Q: A proline lies among valines, leucines and alanines on one face of the target, a sterol carrier protein from Pseudonocardia. How does a 90-residue minibinder meet that face?
The target sequence: MPKVAMATVRATIATHRPGRANRGPIEESCRGHLVGHTARQSTGRSRVVAAFENEDEVYRFLGGVFRIGMQDPDLVAKLKPSGVVLRVTYTDPDAVITVDMPNAELYTGAGQGPDPNVELFMSADTGNRFWLGKVVLPVALAKGQVRAKGPVAKLLTVLPLAKGLFGPYRQSLQEAGRADLLDA
The starting binder: DSFYNAFEFFLKSLLRFLRQVARLFRRRRRMSEEEYRRRLRELFNRFKNELEEELKNASPAIKEAFQSVIDYIEDEMFENPEFEEYLEDV

Predicted structure:
Amino acid sequence: MPKVAMATVRATIATHRPGRANRGPIEESCRGHLVGHTARQSTGRSRVVAAFENEDEVYRFLGGVFRIGMQDPDLVAKLKPSGVVLRVTYTDPDAVITVDMPNAELYTGAGQGPDPNVELFMSADTGNRFWLGKVVLPVALAKGQVRAKGPVAKLLTVLPLAKGLFGPYRQSLQEAGRADLLDA
Amino acid sequence: DSFYNAFEFFLKSLLRFLRQVARLFRRRRRMSEEEYRRRLRELFNRFKNELEEELKNASPAIKEAFQSVIDYIEDEMFENPEFEEYLEDV
Repeated sequence: MPKVAMATVRATIATHRPGRANRGPIEESCRGHLVGHTARQSTGRSRVVAAFENEDEVYRFLGGVFRIGMQDPDLVAKLKPSGVVLRVTYTDPDAVITVDMPNAELYTGAGQGPDPNVELFMSADTGNRFWLGKVVLPVALAKGQVRAKGPVAKLLTVLPLAKGLFGPYRQSLQEAGRADLLDA
Repeated sequence: DSFYNAFEFFLKSLLRFLRQVARLFRRRRRMSEEEYRRRLRELFNRFKNELEEELKNASPAIKEAFQSVIDYIEDEMFENPEFEEYLEDV
């Protein structure tokens, strides 16, 4: 059994009690309070609701795209030399994903996985938009939309490889009935 | 921590560059598309040259890392039709 598949299964089983699992889709019922009554918000995109309801959705979709990447031997061969152990700490909802690129292993949950050498901090909505191909990470860092700790330039050298996962990410949203996230 | 210092320089230089691009973008309808693209290329080349000069004594590994990032930004800037969205908050 491949090591990557075993590690992925363990990370998926490491379930956290979601702090907001019972909130439901309240943002949809409250959407009317955020809609402008004039020429609409100029972006044309509705960003008035959180992309993900709870941390299990973050692990399903954002963890899922990392899992797809770590099951691709050609991509793994290019990620391992980076030496990056990446931890992304998300907000809205709170979630933590750790990607051990040298070992091609994924961990979900606070305190799970090896100590990271590169950390990123962003909203889960920004995480969704990144995998949609709508966030240029160096630009987001310069603007303060994403915060980082550690030698993040090492992560940035492998960042272009993420483009190959934008399509699979979009497909995973469609297959899960979450086409609403495609236009975020 | 010469890597950390190089990255701090990079982020500061990139933010300055993005502000210049945002200012140019806000004036684009007062110039031809050709003139806008020419000035955009000039700004990018200046940003690239400044970073390369700062890193001239850096290790080959550091130079390659930042070159990859520069190439990524260039591709997004000139080939991504949604690039202007990155300028809204700059």

A: The binder's first and third helices cover that proline, the target's P138, and its nonpolar neighbours, while the fourth lies along the target's K134 to V136 loop. All structures and binding effects here come from computation, not from measurement.

Q: With the starting binder as the working design, is E50L predicted to improve attachment?

A: No, it attaches about as before. Position 50, in the binder's second helix, has no lasting contact with the target as glutamate or leucine. The swap is not kept.

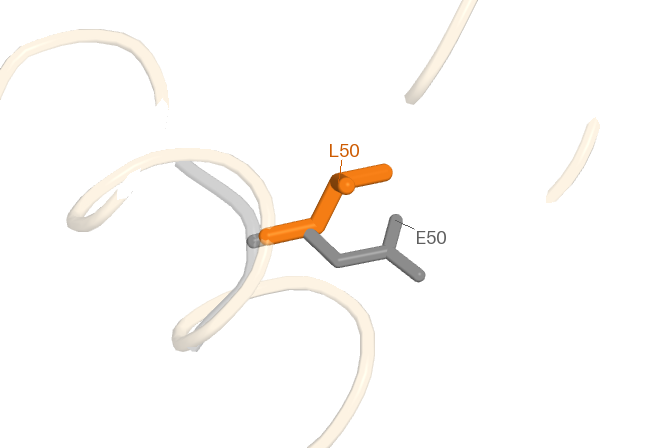
E50L, with no target residue near enough to draw; close-ups show old side chains in gray, new ones in orange and target residues in blue. Here and below, any dashes link polar atoms that lie close in one sampled model; the text goes by what most predictions agree on, which may be fewer bonds.

Q: Does A65L+D89E sacrifice predicted binding strength?

A: Yes, strength is sacrificed, and both swaps are dropped. The binder's A65, in the third helix, grazes the target's A153 and T157, and its D89, in the tail, grazes the target's K143. The variant has no reliable placement. Leucine may crowd a spot that suits alanine, but neither swap is tested alone.

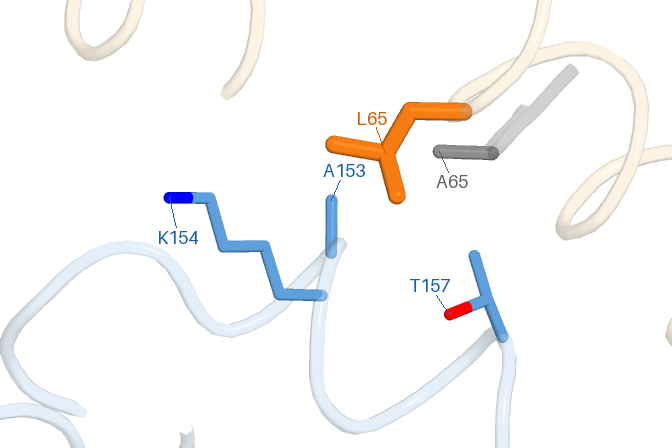
A65L beside the target's A153, K154 and T157.

Q: Is L18M expected to raise or lower affinity?

A: It is expected to lower it, so leucine stays. L18, in the binder's first helix, rests against the target's V139, and with methionine no dependable pose emerges. Both are nonpolar, which suggests that leucine's compact, branched shape matters.

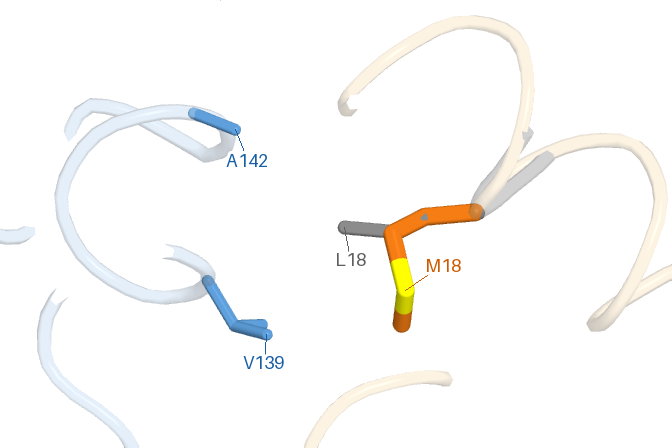
L18M, overlaid on the earlier pose, with the target's V139 and A142.

Q: Does the modelled binder hold on better after L15H+D89E?

A: No, it holds less well, and neither swap stays. The binder's L15, in the first helix, brushes the target's A142, as D89 does the target's K143; the variant's position is uncertain. Polar histidine may suit that nonpolar edge poorly, but D89E appears in both weakened pairs and could also be responsible.

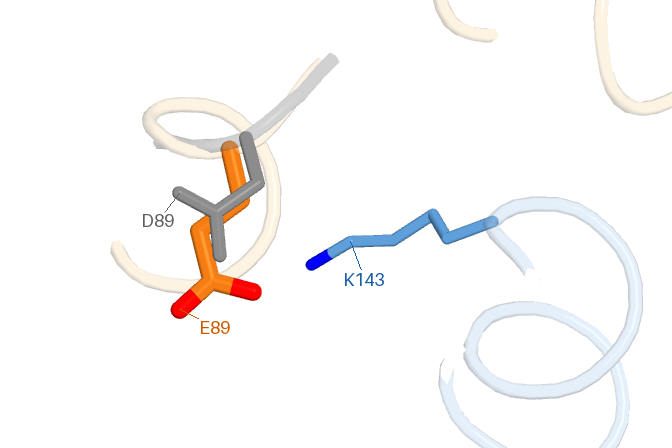
D89E, overlaid on the earlier pose, with the target's K143.

Q: Does L11V+E76I cost binding strength in the prediction?

A: Yes, it does, and the pair is discarded. The binder's L11, in the first helix, meets the target's L141 and A142. Its E76, in the third, lies against the target's V136 and forms a salt bridge with K163. The variant finds no convincing pose. Valine has less reach and isoleucine cannot pair with lysine, so either could explain the loss.

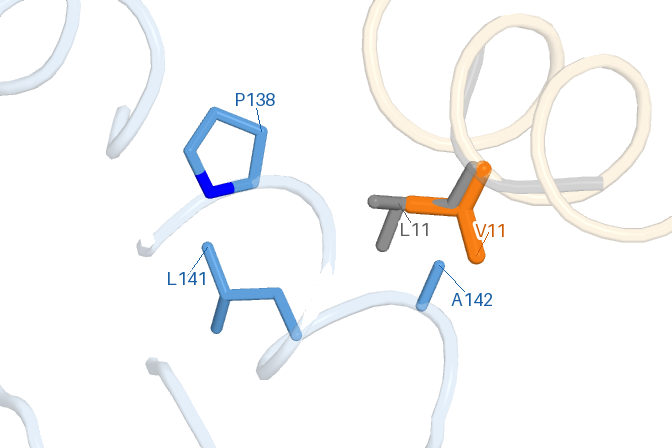
L11V, overlaid on the earlier pose, with the target's P138, L141 and A142.

Q: Is F3I expected to enhance or reduce affinity?

A: It is expected to do neither. F3, near the start of the binder's first helix, touches the target's P151 and A153, while isoleucine makes no stable contact. That outlying contact seems dispensable, though the working design keeps F3.

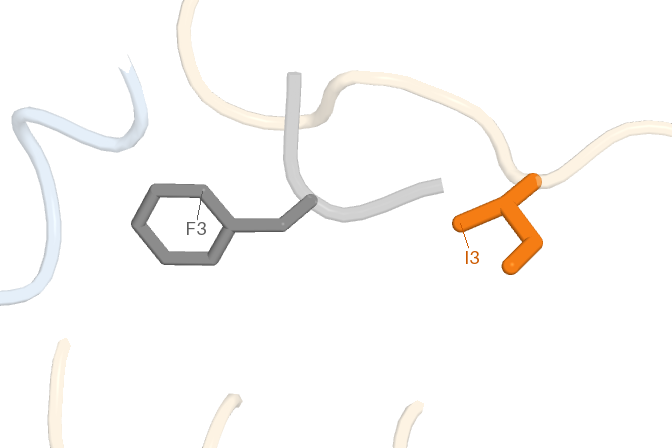
F3I, with the old binder overlaid on the new pose and no target residue near enough to draw.

Q: After Y86N, is the binder predicted to attach better?

A: Yes, far better, and this becomes the working design. Y86, in the binder's fourth helix, lies across the target's K134, V135, V136 and V139. Asparagine still touches V136 and keeps the backbone hydrogen bond to the target's K143, but adds hydrogen bonds to the backbone of K134 and V136. A small amide probably fits this loop better than a bulky ring. The binder also shifts, bringing its F83 against the target's V136 and its E88 into a backbone hydrogen bond with the target's K143.

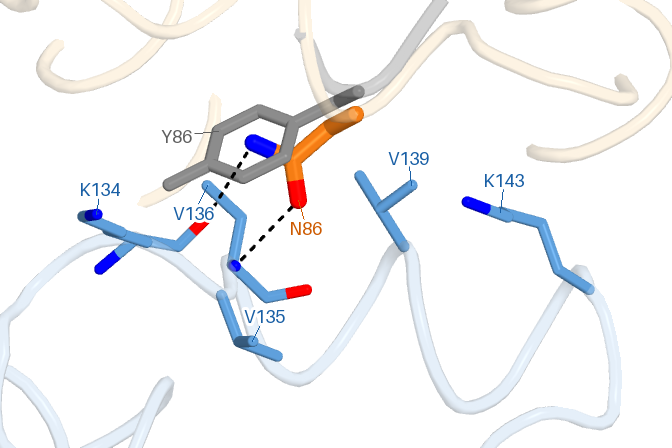
Y86N with the target's K134, V135, V136, V139 and K143, the old binder overlaid on the new pose.

Q: Does L18E give up predicted strength?

A: Yes, a great deal, so it is rejected. The binder's leucine covers the target's V139, and glutamate leaves no trustworthy pose. Methionine already suggests that shape matters here; burying a charge against valine probably adds a further penalty.

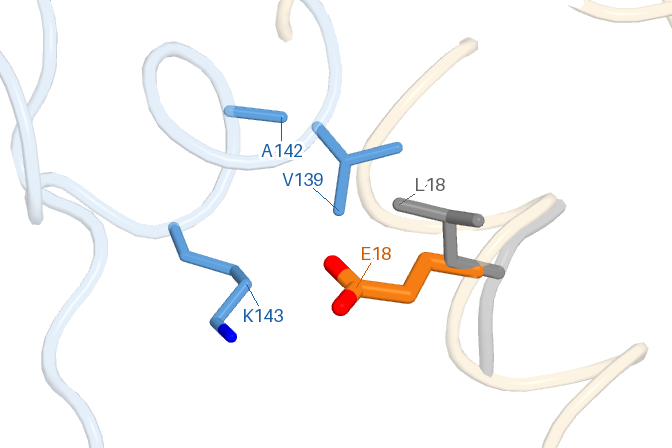
L18E, overlaid on the earlier pose, with the target's V139, A142 and K143.

Q: Which way is L11Y+V69A expected to move affinity?

A: Down, and neither swap is retained. The binder shifts, and tyrosine at its position 11 keeps the target's L141 but trades A142 for V152. In the third helix, V69 touches the target's P138 and L156, whereas alanine reaches only L156. Too much bulk at one position or too little at the other could be the cause.

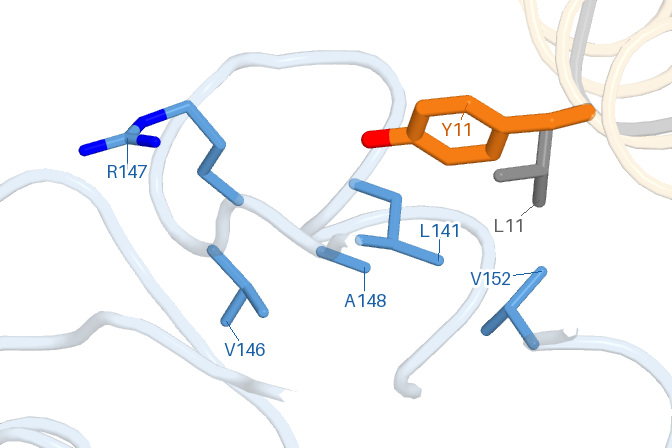
L11Y with the target's L141, V146, R147, A148 and V152, the old binder overlaid on the new pose.

Q: Is attachment predicted to be better with V69L+N80S?

A: No, it is about as before, so the working design stands. Leucine at binder position 69 keeps the target's L156 but loses P138. Serine, in a binder loop, gives up N80's faint contact with the target's G133. As the pose moves, the binder's Y72 also leaves the target's K163. These losses have little net effect, for reasons the contacts don't reveal.

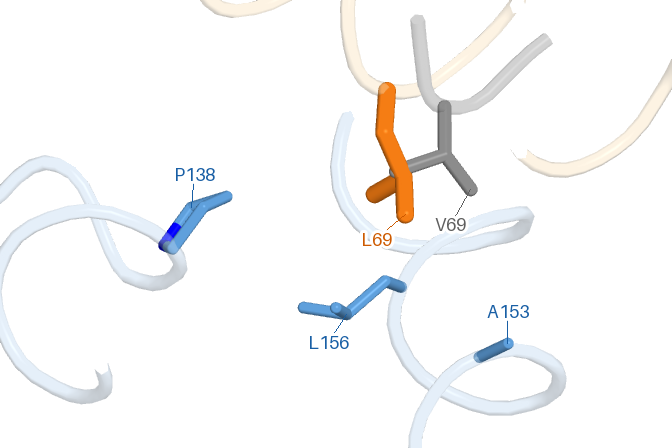
V69L with the target's P138, A153 and L156.

Q: Does R28Y+V69I sacrifice computed binding strength?

A: No, strength improves, and both swaps join the working design. R28, in a binder loop, has no persistent contact, but tyrosine lies against the target's R10. Isoleucine at binder position 69 keeps the target's L156 and exchanges P138 for A153, which the binder's F7 also reaches in the shifted pose. A ring can lie flat along arginine, and isoleucine adds nonpolar surface, so either swap may contribute.

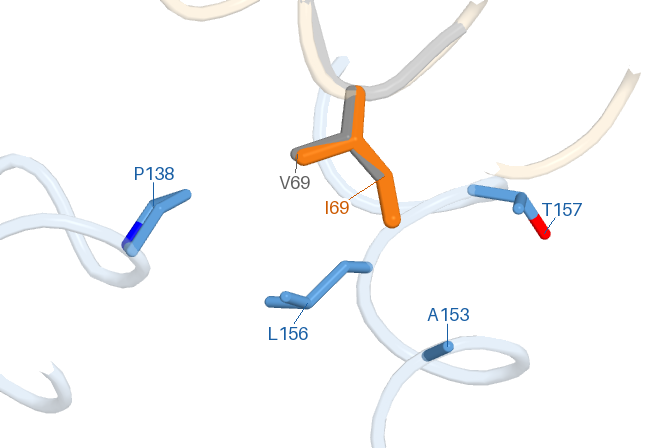
V69I with the target's P138, A153, L156 and T157, the old binder overlaid on the new pose.

Q: Is Y72F expected to strengthen or weaken binding?

A: Neither is expected, and tyrosine stays. In the binder's third helix, both rings cover the target's P138, L159 and P160. The pose adjusts, with phenylalanine also reaching the target's K163 and the binder's Y4 meeting the target's P151. The hydroxyl appears to matter little.

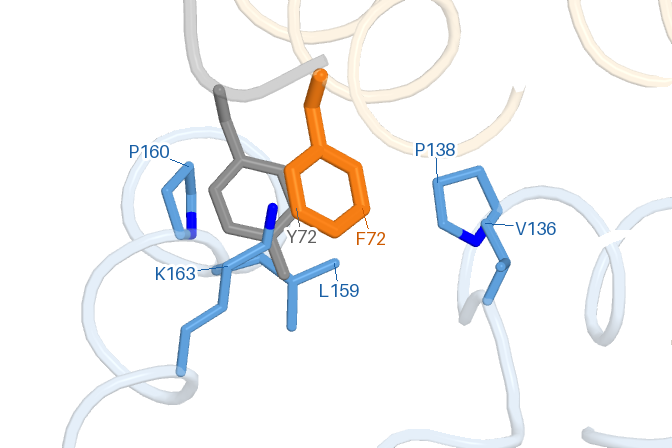
Y72F with the target's V136, P138, L159, P160 and K163.

Q: Does E84P+N86D make the modelled binder attach better?

A: No, it attaches far less well, and the pair is dropped. The binder's E84 skims the target's M6, while proline meets I13. Aspartate at binder position 86 keeps the backbone bond to the target's K143 but loses the hydrogen bonds to K134 and V136. The binder moves, and its L15 and E88 lose the target's K143. Aspartate lacks asparagine's hydrogen-donating amide, a plausible cause, but proline may also distort the fourth helix.

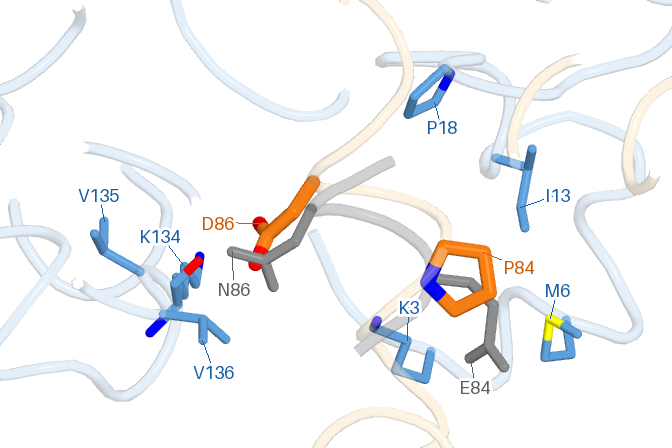
N86D and E84P with target residues including M6, I13, K134, V135 and V136.

Q: Is predicted strength lost with Y4E+E82Y?

A: No, it improves, and both swaps are carried forward. Position 4, in the binder's first helix, makes no regular contact before or after. In the fourth helix, E82 only grazes the target's K134, whereas tyrosine rests against it, plausibly along the lysine's carbon chain. The binder's N86 gains the target's V135, while its F83 loses the target's V136. The contacts point toward E82Y, but Y4E cannot be excluded.

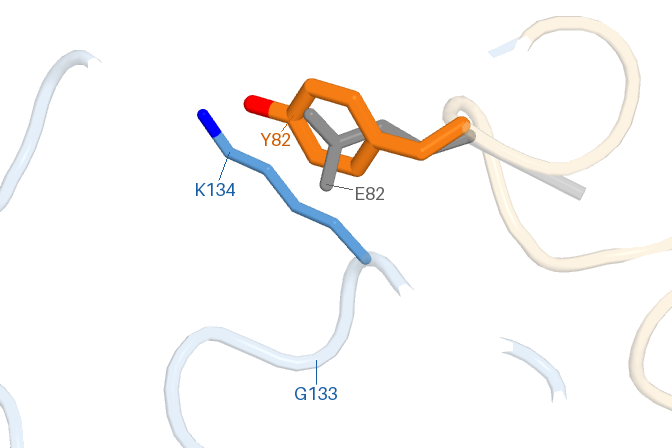
E82Y with the target's G133 and K134.

Q: Is Y28F+E85D expected to be affinity-enhancing or affinity-reducing?

A: It is expected to be neither, and is not adopted. The ring at binder position 28 moves from the target's R10 and A14 to V9 and I13. E85, in the binder's fourth helix, forms a salt bridge with the target's R129, which the shorter aspartate only skims, along with M6 and K143. In the shifted pose the binder's F25 meets the target's M6. New nonpolar contacts may offset the lost bridge.

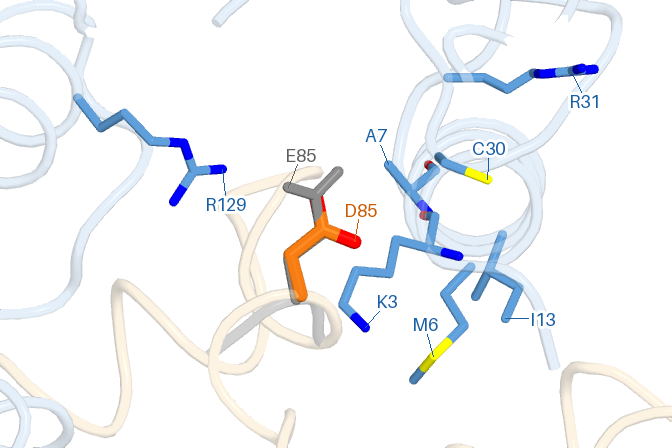
E85D with target residues including M6 and R129.

Q: Does E33Q improve predicted attachment?

A: No, it is about as before, so E33 stays. This glutamate, in the binder's second helix, forms a salt bridge with the target's R10 that neutral glutamine loses. As the pose changes, the binder's M77 and E84 also leave that arginine, and its V90 leaves the target's K143. These contacts seem to contribute little overall.

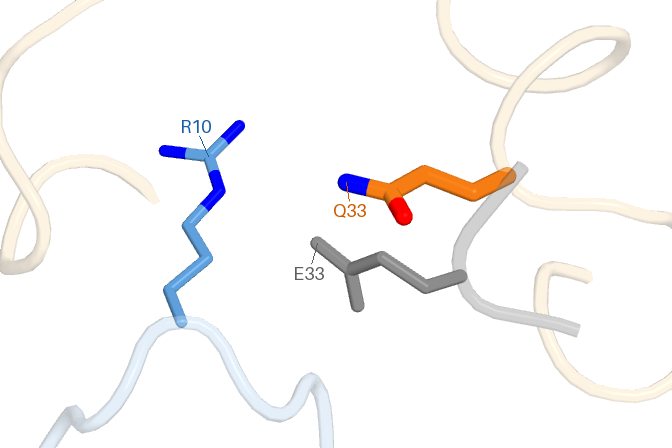
E33Q with the target's R10.

Q: Which design comes out best overall?

A: The one carrying Y4E+R28Y+V69I+E82Y+Y86N. It is predicted to bind far better than the start, with a confidently modelled interface.
Its sequence: DSFENAFEFFLKSLLRFLRQVARLFRRYRRMSEEEYRRRLRELFNRFKNELEEELKNASPAIKEAFQSIIDYIEDEMFENPYFEENLEDV

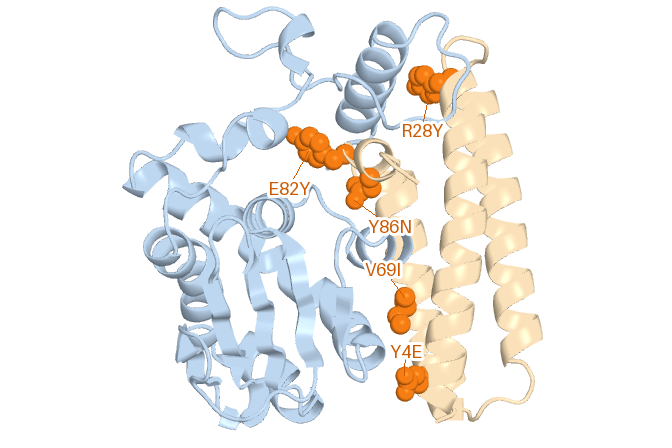
The final complex, with the target pale blue, the binder pale orange and side chains that differ from the start as orange spheres.

Q: What does this target want from a binder?

A: The predictions favor nonpolar cover for the target's P138, V139, L141, A142, A153 and L156: leucines at binder positions 11, 14, 15 and 18, isoleucines at 69 and 73, and rings at 7 and 72. The clearest single gain is asparagine at binder position 86, bonding to the backbone of the target's K134 and V136. Tyrosines at binder positions 28 and 82, against the target's R10 and K134, are favored too, though each arrives with another swap. The binder's D75 and E76 pair with the target's K163, while its salt bridges to the target's R10 and R129 appear more expendable.

The predictions disfavor methionine and especially glutamate at binder position 18. On the less certain evidence of paired swaps, they also argue against resizing L11, enlarging A65, shrinking position 69, replacing L15, E76 or D89, putting proline at 84, or turning N86 into aspartate.